# A nanobody against a bacterial peptidase A2 domain

## The starting design and how it sits

The target is a bacterial peptidase A2 domain-containing protein, and the binder is a nanobody of 124 residues. Every structure and binding effect described here is computed, and none has been measured.

Target sequence: MGTFFQTIEIAASLSGPFEAIEVLVDTGASYTWIPSPALSRLDTVPLFREQFILADGSIIEREATQIVVRLKDRSLFTICIYGDEGSMPLLGAVTLEEFGLGVDPINKRLIRVPLYLV

Starting nanobody: DVQLVESGGGLVHPGGSLRLSCAASGRTSSIYAMGWFRQAPGKDREFVAAISWLAGSTYYADSVQGRFTISRDNDKNSVYLQMNSLKPEDTAVYYCAAKKLYLINWSPEEFDYWGRGTQVTVSS

Predicted structure:
């Protein structure tokens, strides 16, 4: 379920170059999705293919890679799916967990979520 | 395959206001963002303002922040630039532009479609 748009920075490597992109924060999506033309601009390289089951039970296959996301003063690698041209860029649940972030639905923003130890 | 048509330019005194309009036609479903650039004689084309089509986010050059407001009408595939508190240094040809790529980069080379421009003159 998408709730709001967030600007993030993305790159193919930790050293950049970084480009900014608006993404829909969507905790209903597992992986982050970026339209293929934007990933091609960054010179990302597909690393593997992933299957997704659609609501009607059919299966689609998409290329996947790793990108660097810069957000909240951190830069981390995350799995990113090559989305169709014109598709909605999505910031997925896996990326949020990797950054230790959750959603504040009242203020429509990302917040730090402390992790339990023990 | 996308055509952009500007209107609303003209002559105005310093401190005055103008509203520019840009209508997009053709294959507009591929547009991610629309915006405005301006070019004074002998100068490079500079970014003025942009609005993204999905999020509706607005972006402004520092020189116009607080004085200009960009807005859109999705039903008419149009964007508008409300220009208030105009100064002589705002005198330029204003160009509407549109881009397909989702990246937030407002360099002129990132824009795929351009209008013919409309003259704005601010004179004392």
């Amino acid at each position: 379920m998408g709730t709001f748009f967030q600007t993030i920075e993305i790159a193919a490597s930790l050293s950049g170059p970084f480009e900014a992109i608006e993404v829909l924060v969507d905790t209903g999506a597992s992986y982050t999705w970026i339209p293929s033309p934007a990933l091609s601009r960054l010179d990302t390289v597909p690393l593997f293919r992933e299957q997704f089951i659609l609501a009607d039970g059919s299966i689609i296959e998409r290329e996947a890679t790793q990108i660097v996301v810069r957000l909240k003063d951190r830069s981390l690698f995350t799995i990113c799916i090559y989305g169709d041209e014109g598709s909605m860029p999505l910031l997925g649940a896996v990326t949020l967990e990797e950054f230790g972030l959750g959603v504040d639905p009242i203020n429509k923003r990302l917040i730090r979520v402390p992790l339990y130890l023990v | 395959d996308v055509q952009l048509v500007e209107s609303g330019g003209g002559l105005v005194h310093p401190g005055g206001s103008l509203r520019l309009s840009c209508a997009a036609s053709g294959r507009t479903s591929s547009i991610y963002a629309m915006g405005w650039f301006r070019q004074a004689p002998g100068k490079d084309r500079e970014f003025v303002a942009a609005i993204s089509w999905l999020a509706g986010s607005t972006y402004y050059a520092d020189s116009v922040q607080g004085r200009f407001t960009i807005s859109r009408d999705n039903d008419k595939n149009s964007v508008y630039l409300q220009m208030n508190s105009l100064k002589p240094e705002d005198t330029a040809v204003y160009y509407c532009a549109a881009k397909k790529l989702y990246l937030i980069n407002w360099s002129p080379e990132e824009f795929d479609y351009w209008g013919r421009g409309t003259q704005v003159t601010v004179s004392s």

Positions are numbered sequentially along each chain, not by an antibody scheme.

The nanobody's CDR3 lies along the target strand running from E19 to E22, where binder I104 makes a backbone hydrogen bond with A20. Binder L101 and L103 lean on the target helix carrying A38 and R41, and binder E110 forms a salt bridge with R41. Binder Y102 reaches the target loop at G86 and S87. From CDR2, L54 and A55 cover target F5, while S52, S57 and Y59 join Y32 of CDR1 in hydrogen bonding to target E22.

Each candidate is made from, and compared with, the best design so far, called the template. Mutations always refer to the binder.

## The A20 strand and the F5 patch

The first candidate is I104L. The isoleucine bonds to target A20 through its backbone and rests against A20, I21 and E22. I104L appears to improve predicted binding, and it enters the template. Leucine keeps the same contacts, so they do not explain the gain. Moving the branch one carbon away from the backbone may let the side chain sit more comfortably.

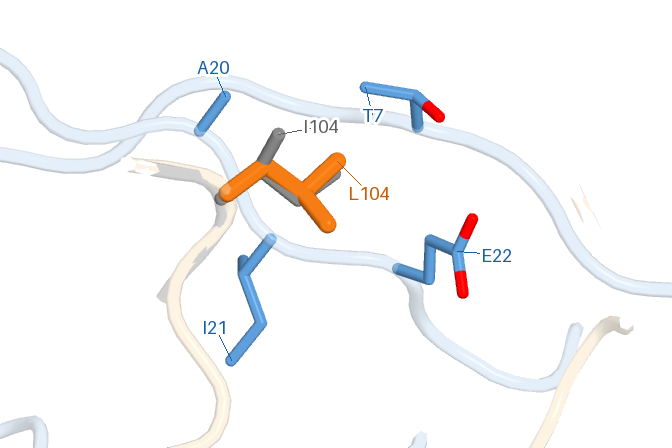
I104L beside target T7, A20, I21 and E22, with the old side chain in gray, the new one in orange and target residues in blue. Here and below, any dashes link polar atoms that lie close in one sampled model; the text counts only contacts that most of the models share.

A55P changes the CDR2 alanine that touches target F5. For this variant, the predicted affinity declines. Proline still meets F5 and also reaches E22, but binder L54 loses target M88. The rigid ring probably reshapes the loop at its neighbor's expense.

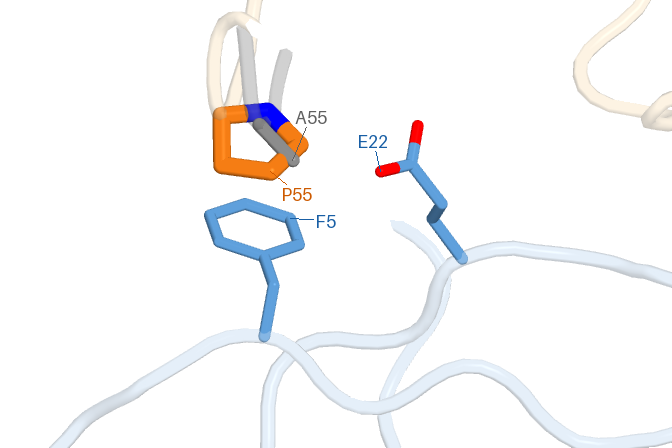
A55P with target F5 and E22.

## Around E22

S52R and Y59V together replace hydroxyl side chains that hydrogen bond to target E22. This binder is predicted to bind far more weakly than the template, and the model cannot place it with confidence. Arginine might seem a natural partner for glutamate, but it may be too long for a serine's place, and valine offers no hydrogen bond. Either could be responsible.

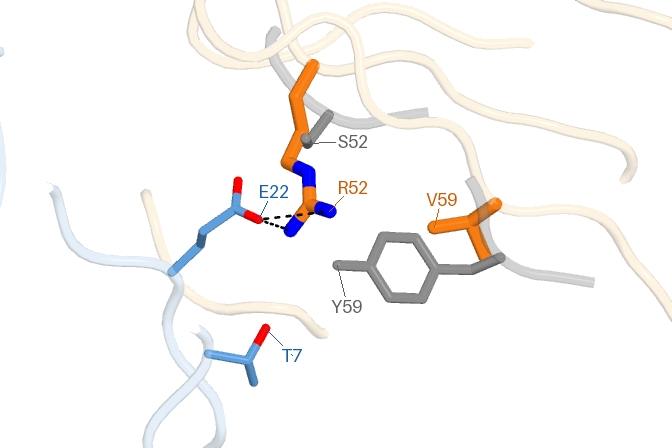
S52R and Y59V with target T7 and E22.

The next candidate combines S52G, A55I, S57G and L104E. The serines bond to target E22, A55 touches F5, and L104 lies on the A20 strand. The variant shows greatly reduced binding in the prediction, with no reliable docking. Removing hydroxyls around E22 while bringing another acid near it is plausibly unfavorable, though the mutations cannot be separated.

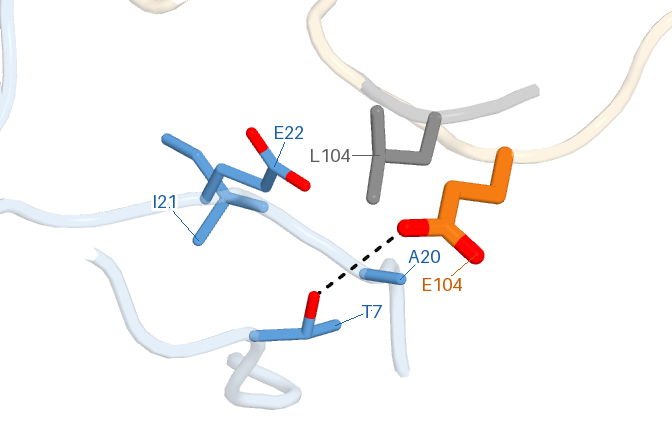
L104E with target T7, A20, I21 and E22.

Y59F comes with L103T. The tyrosine bonds to target E22, and the leucine sits among E19, I21, A38 and R41. The pair appears to impair modelled binding. F59 has no lasting contact with the target, T103 touches only E19, and binder L104 loses I21. Both the missing hydroxyl and the smaller side chain between strand and helix are likely costs.

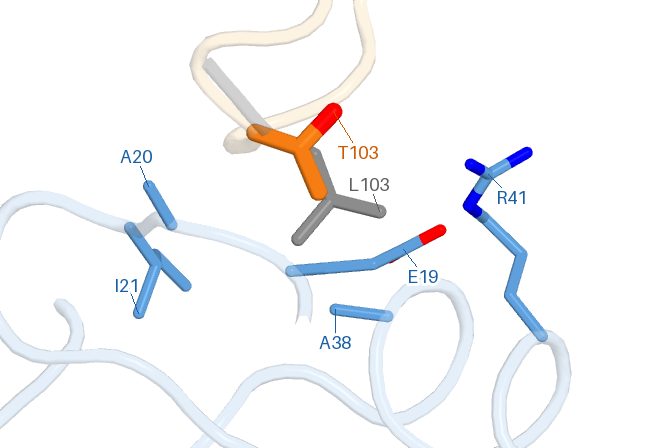
L103T with target E19, A20, I21, A38 and R41.

Y32W, S57A, Y102W and L104Y are tried together. In this template Y32 only grazes target G86 and S87, and S57 bonds to E22. Y102 lies against I21, E22 and P89 and also bonds to E22, while L104 holds the strand. The computed affinity falls sharply, and the binder's position becomes uncertain. The larger rings may crowd the interface just as hydrogen bonds to E22 are removed.

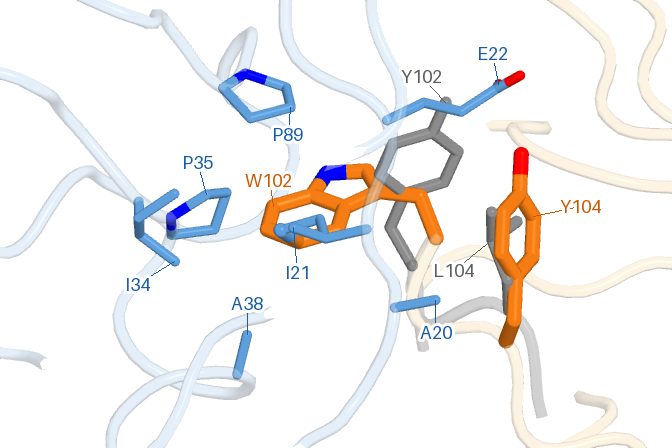
Y102W and L104Y with target A20, I21, E22, I34, P35, A38 and P89.

S52N, Y59K, L103N and L104F alter both the hydroxyls bonded to target E22 and the leucines lying along the E19 to E22 strand. This binder is expected to bind much more weakly than the template, and no trustworthy complex emerges. A polar asparagine seems poorly suited to the surface of I21 and A38, but it is only one of several possible causes.

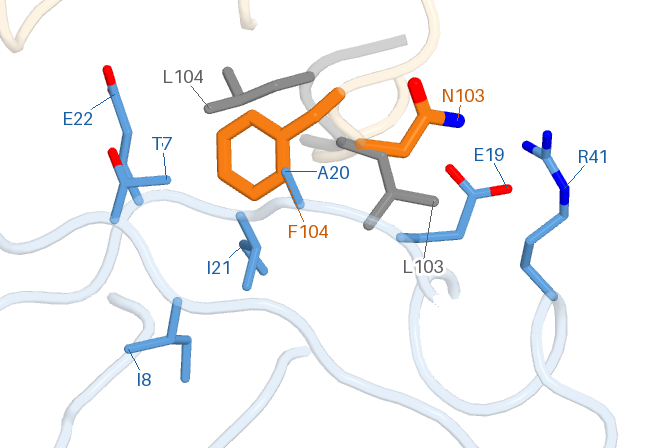
L104F and L103N, overlaid on the template's pose, with target T7, E19, A20, I21, E22 and R41.

## Binder position 104 on the strand

L104Y is tested alone, replacing the leucine that pairs with target A20 and touches I21 and E22. The variant shows a large loss of predicted binding and has no well-defined pose. This mutation is therefore sufficient by itself to unsettle the modelled complex. The ring may be too bulky to let the backbones pair.

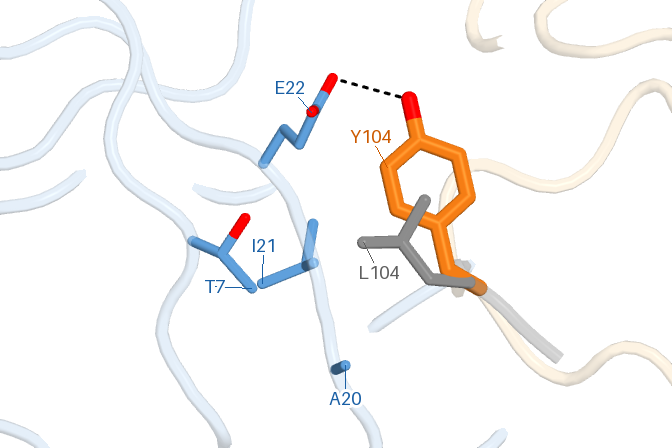
L104Y with target T7, A20, I21 and E22.

S57Y with L104T changes a serine bonded to target E22 and the same leucine. These mutations appear to impair computed binding severely, again leaving the placement unresolved. Threonine is shorter, more polar and branched near the backbone, so it may cover the strand poorly. Tyrosine could equally be crowding the space around E22.

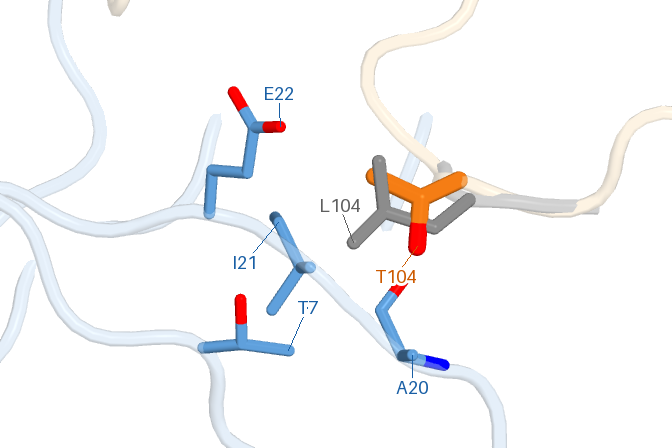
L104T with target T7, A20, I21 and E22.

## The R41 helix and the CDR2 loop

A55S, L101E, L103F and P108V form the next candidate. A55 touches target F5, L101 now touches only P37, L103 sits among E19, I21, A38 and R41, and P108 has no consistent contact. For this variant, the predicted affinity improves, and all four mutations join the template.

S55 stays on F5 and adds a hydrogen bond to E22, and E101 forms a salt bridge with R41. F103 keeps the leucine's partners and extends to I10 and L42, while V108 remains out of steady contact. Elsewhere, binder Y102 gains P37 and A38, S57 loses its bond to E22, and L104 loses I21. Fuller hydrophobic contact and better polar pairing probably contribute, but no single mutation can take the credit.

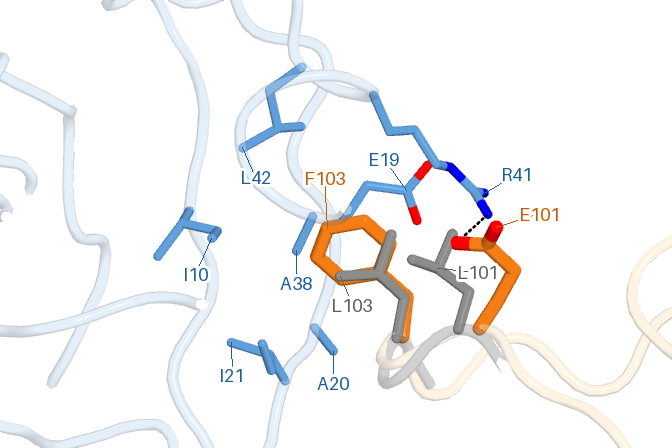
L103F and L101E with target I10, E19, A20, I21, A38, R41 and L42.

L54P, S57G, Y59R and L104I follow. L54 covers target F5, M88 and P89, S57 just brushes E22, Y59 bonds to E22, and L104 rests on A20 and E22. This binder is predicted to bind far more weakly than the template. P54 loses P89, G57 remains marginal, and R59 finds no stable partner despite its charge. I104 keeps the backbone bond and adds T7 and I21, so touching more residues is no guarantee of a gain. The CDR2 losses and the return to isoleucine may both matter.

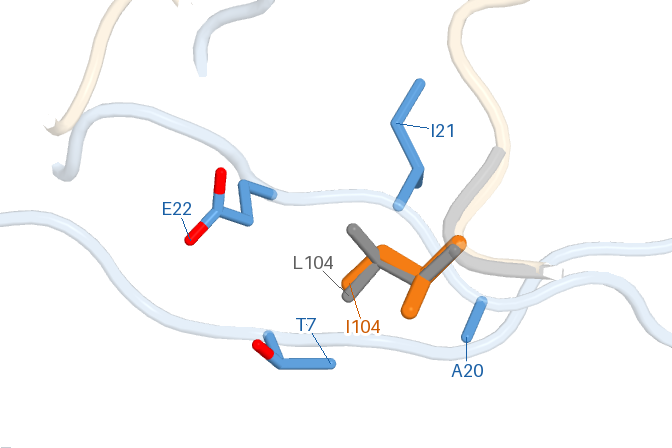
L104I with target T7, A20, I21 and E22.

S52L is paired with Y102Q. The serine bonds to target E22, and the tyrosine contacts I21, P35, P37 and A38 while bonding to the G86 backbone. The variant shows reduced binding in the model. L52 touches E22 without a hydrogen bond, and Q102 keeps P35 and bonds to the S87 backbone instead. Binder L54 loses F5 and P89, and L104 trades E22 for I21. S57 regains its bond to E22 and E101 presses against R41, evidently without making up the loss. The larger residue at 52 may be displacing CDR2.

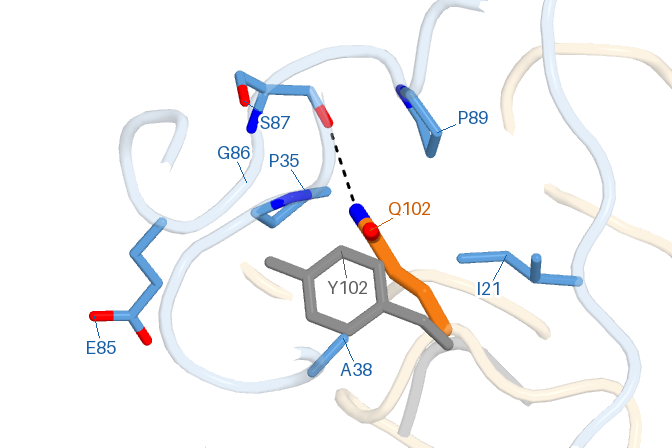
Y102Q with target I21, P35, A38, E85, G86, S87 and P89.

S52H alone replaces that same E22-bonded serine. It appears to impair predicted binding. Histidine leans on E22 without bonding to it, and binder L54 loses P89, although S57 recovers its E22 bond and L104 recovers I21. Together with the other substitutions at 52, this suggests that the site wants a hydrogen bond donor as compact as serine.

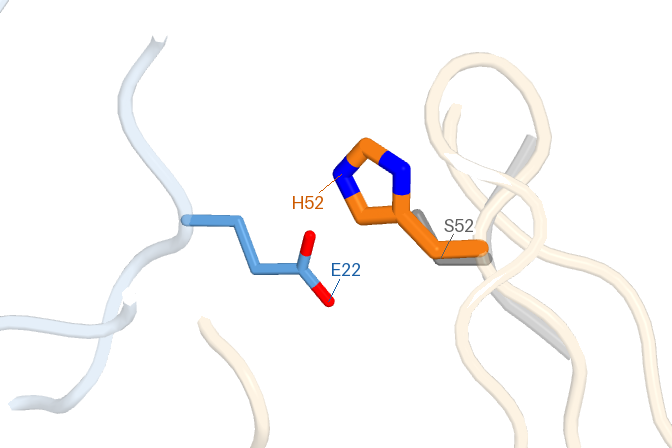
S52H with target E22.

F103Y adds a hydroxyl to the ring lying among target I10, E19, I21, A38, R41 and L42. The computed affinity holds about steady, and the template keeps phenylalanine. Tyrosine retains these contacts and bonds to the A38 backbone. That bond may only repay the cost of taking the hydroxyl out of water.

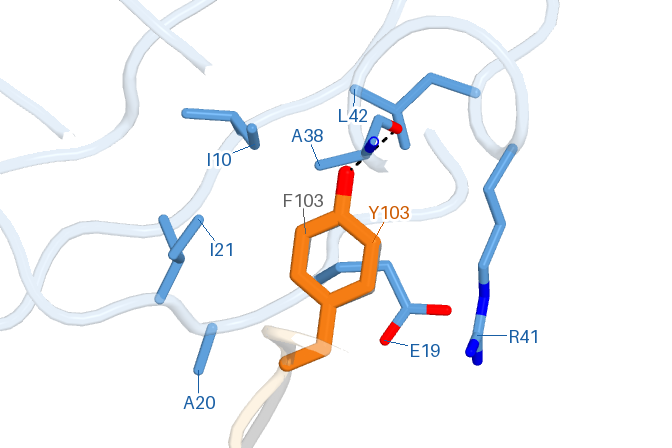
F103Y with target I10, E19, A20, I21, A38, R41 and L42.

## The edges of the E22 site

S57K and L104Q replace a serine that only skims target E22 and the leucine on A20 and E22. This binder is expected to bind more weakly than the template. K57 merely grazes T7 and E22, forming no salt bridge. Q104 preserves the leucine's contacts, but binder Y102 loses P37 and A38. A polar side chain at 104 may seat CDR3 less well, though its effect is not separable from the lysine's.

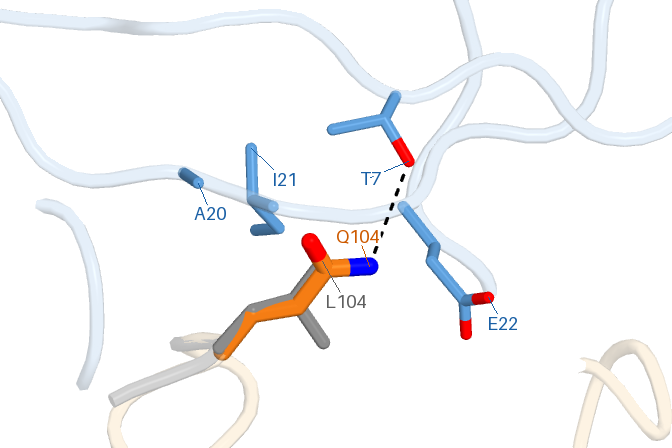
L104Q with target T7, A20, I21 and E22.

S55N enlarges the serine that touches target F5 and bonds to E22. The variant shows reduced predicted binding. Asparagine keeps both interactions, and binder S57 even regains its bond to E22, so the contacts leave the decline unexplained. A tight fit in this turn is one possibility.

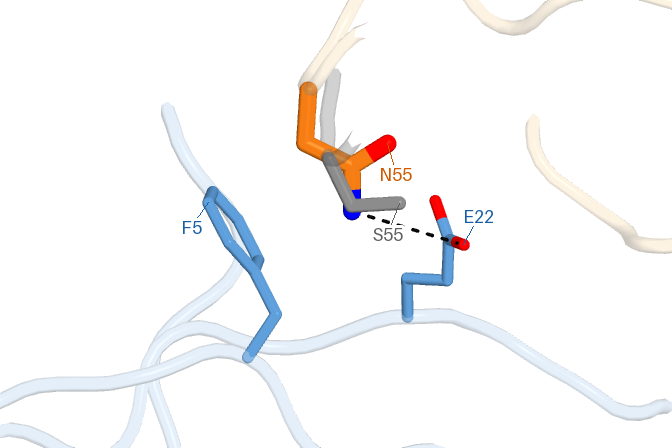
S55N with target F5 and E22.

## CDR3 between E19 and the G86 loop

Y102V comes with N105K. The tyrosine contacts target I21, P35, P37 and A38 and bonds to the G86 backbone, while the asparagine is only fleetingly near E19 and R41. The pair appears to improve modelled binding, and both enter the template.

V102 makes only light contact with A20, I21, A38 and P89. Binder Y32, however, now rests on G86 and bonds to the backbones of G86 and S87. K105 lies against E19 and forms a salt bridge with it, despite the like charge of R41 nearby. The smaller residue may make room for Y32 while the lysine secures the strand, but neither is tested alone.

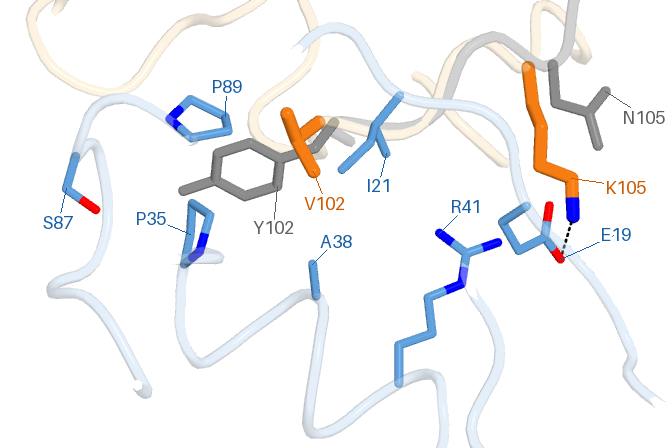
Y102V and N105K with target E19, I21, P35, A38, R41, S87 and P89.

S57K, E101D, V102F and K105R are combined next. In this template S57 bonds to target E22, E101 pairs with R41, V102 is lightly engaged, and K105 pairs with E19. For this variant, the predicted affinity declines. D101 and R105 preserve the salt bridges, F102 meets P35, and K57 hardly reaches T7 or E22. Binder Y32 loses G86, and binder K100 loses a salt bridge to target E85. A ring at 102 may again be keeping Y32 from the loop, and the loss of the S57 bond could add to the cost.

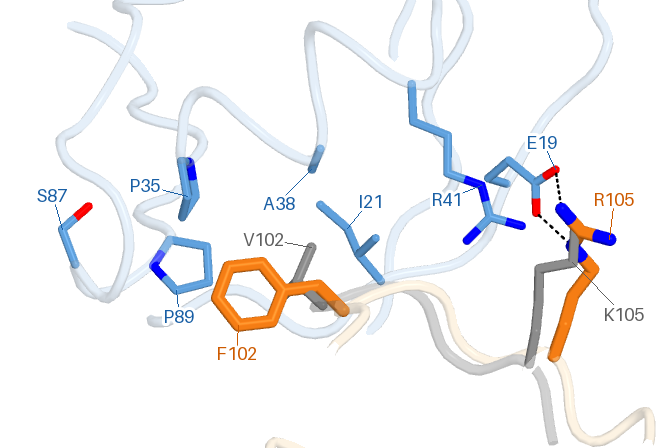
V102F and K105R with target E19, I21, P35, A38, R41, S87 and P89.

## The resulting complex

The best design carries A55S, L101E, Y102V, L103F, I104L, N105K and P108V. It is predicted to bind far better than the starting nanobody, and its interface is modelled with confidence.

Final nanobody: DVQLVESGGGLVHPGGSLRLSCAASGRTSSIYAMGWFRQAPGKDREFVAAISWLSGSTYYADSVQGRFTISRDNDKNSVYLQMNSLKPEDTAVYYCAAKKEVFLKWSVEEFDYWGRGTQVTVSS

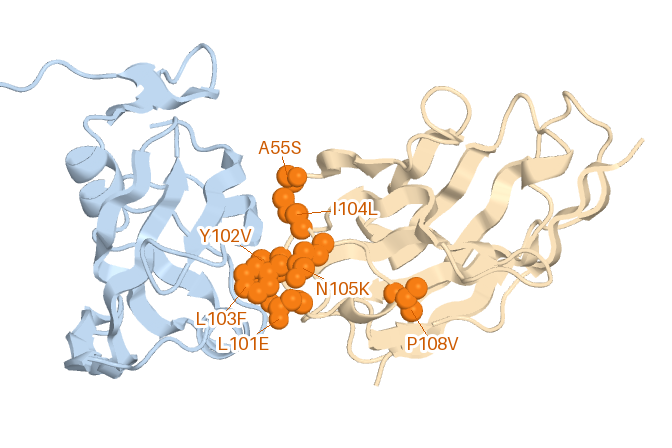
The whole final complex, with the target in pale blue, the binder in pale orange and side chains that differ from the start as orange spheres.

## What this target wants

The predictions favor a ring of hydroxyls around target E22, supplied by binder S52, S55, S57 and Y59, with L54 covering F5, M88 and P89. In CDR3 they favor leucine at 104, paired through its backbone with A20, and phenylalanine or tyrosine at 103 to fill the space between strand and helix. A small residue at 102 accompanies closer contact between binder Y32 and the G86 loop. Complementary charges line the rim: binder E101 and E110 with target R41, K105 with E19, and K100 with E85. Many of these preferences come from combined mutations, so their individual weights are uncertain.

The clearest things to avoid, each disfavored alone in the predictions, are tyrosine at 104, histidine at 52, and proline or asparagine at 55. Combined mutations also argue against small polar residues at 103, polar residues at 104, and replacing the hydroxyls around E22 with long basic side chains.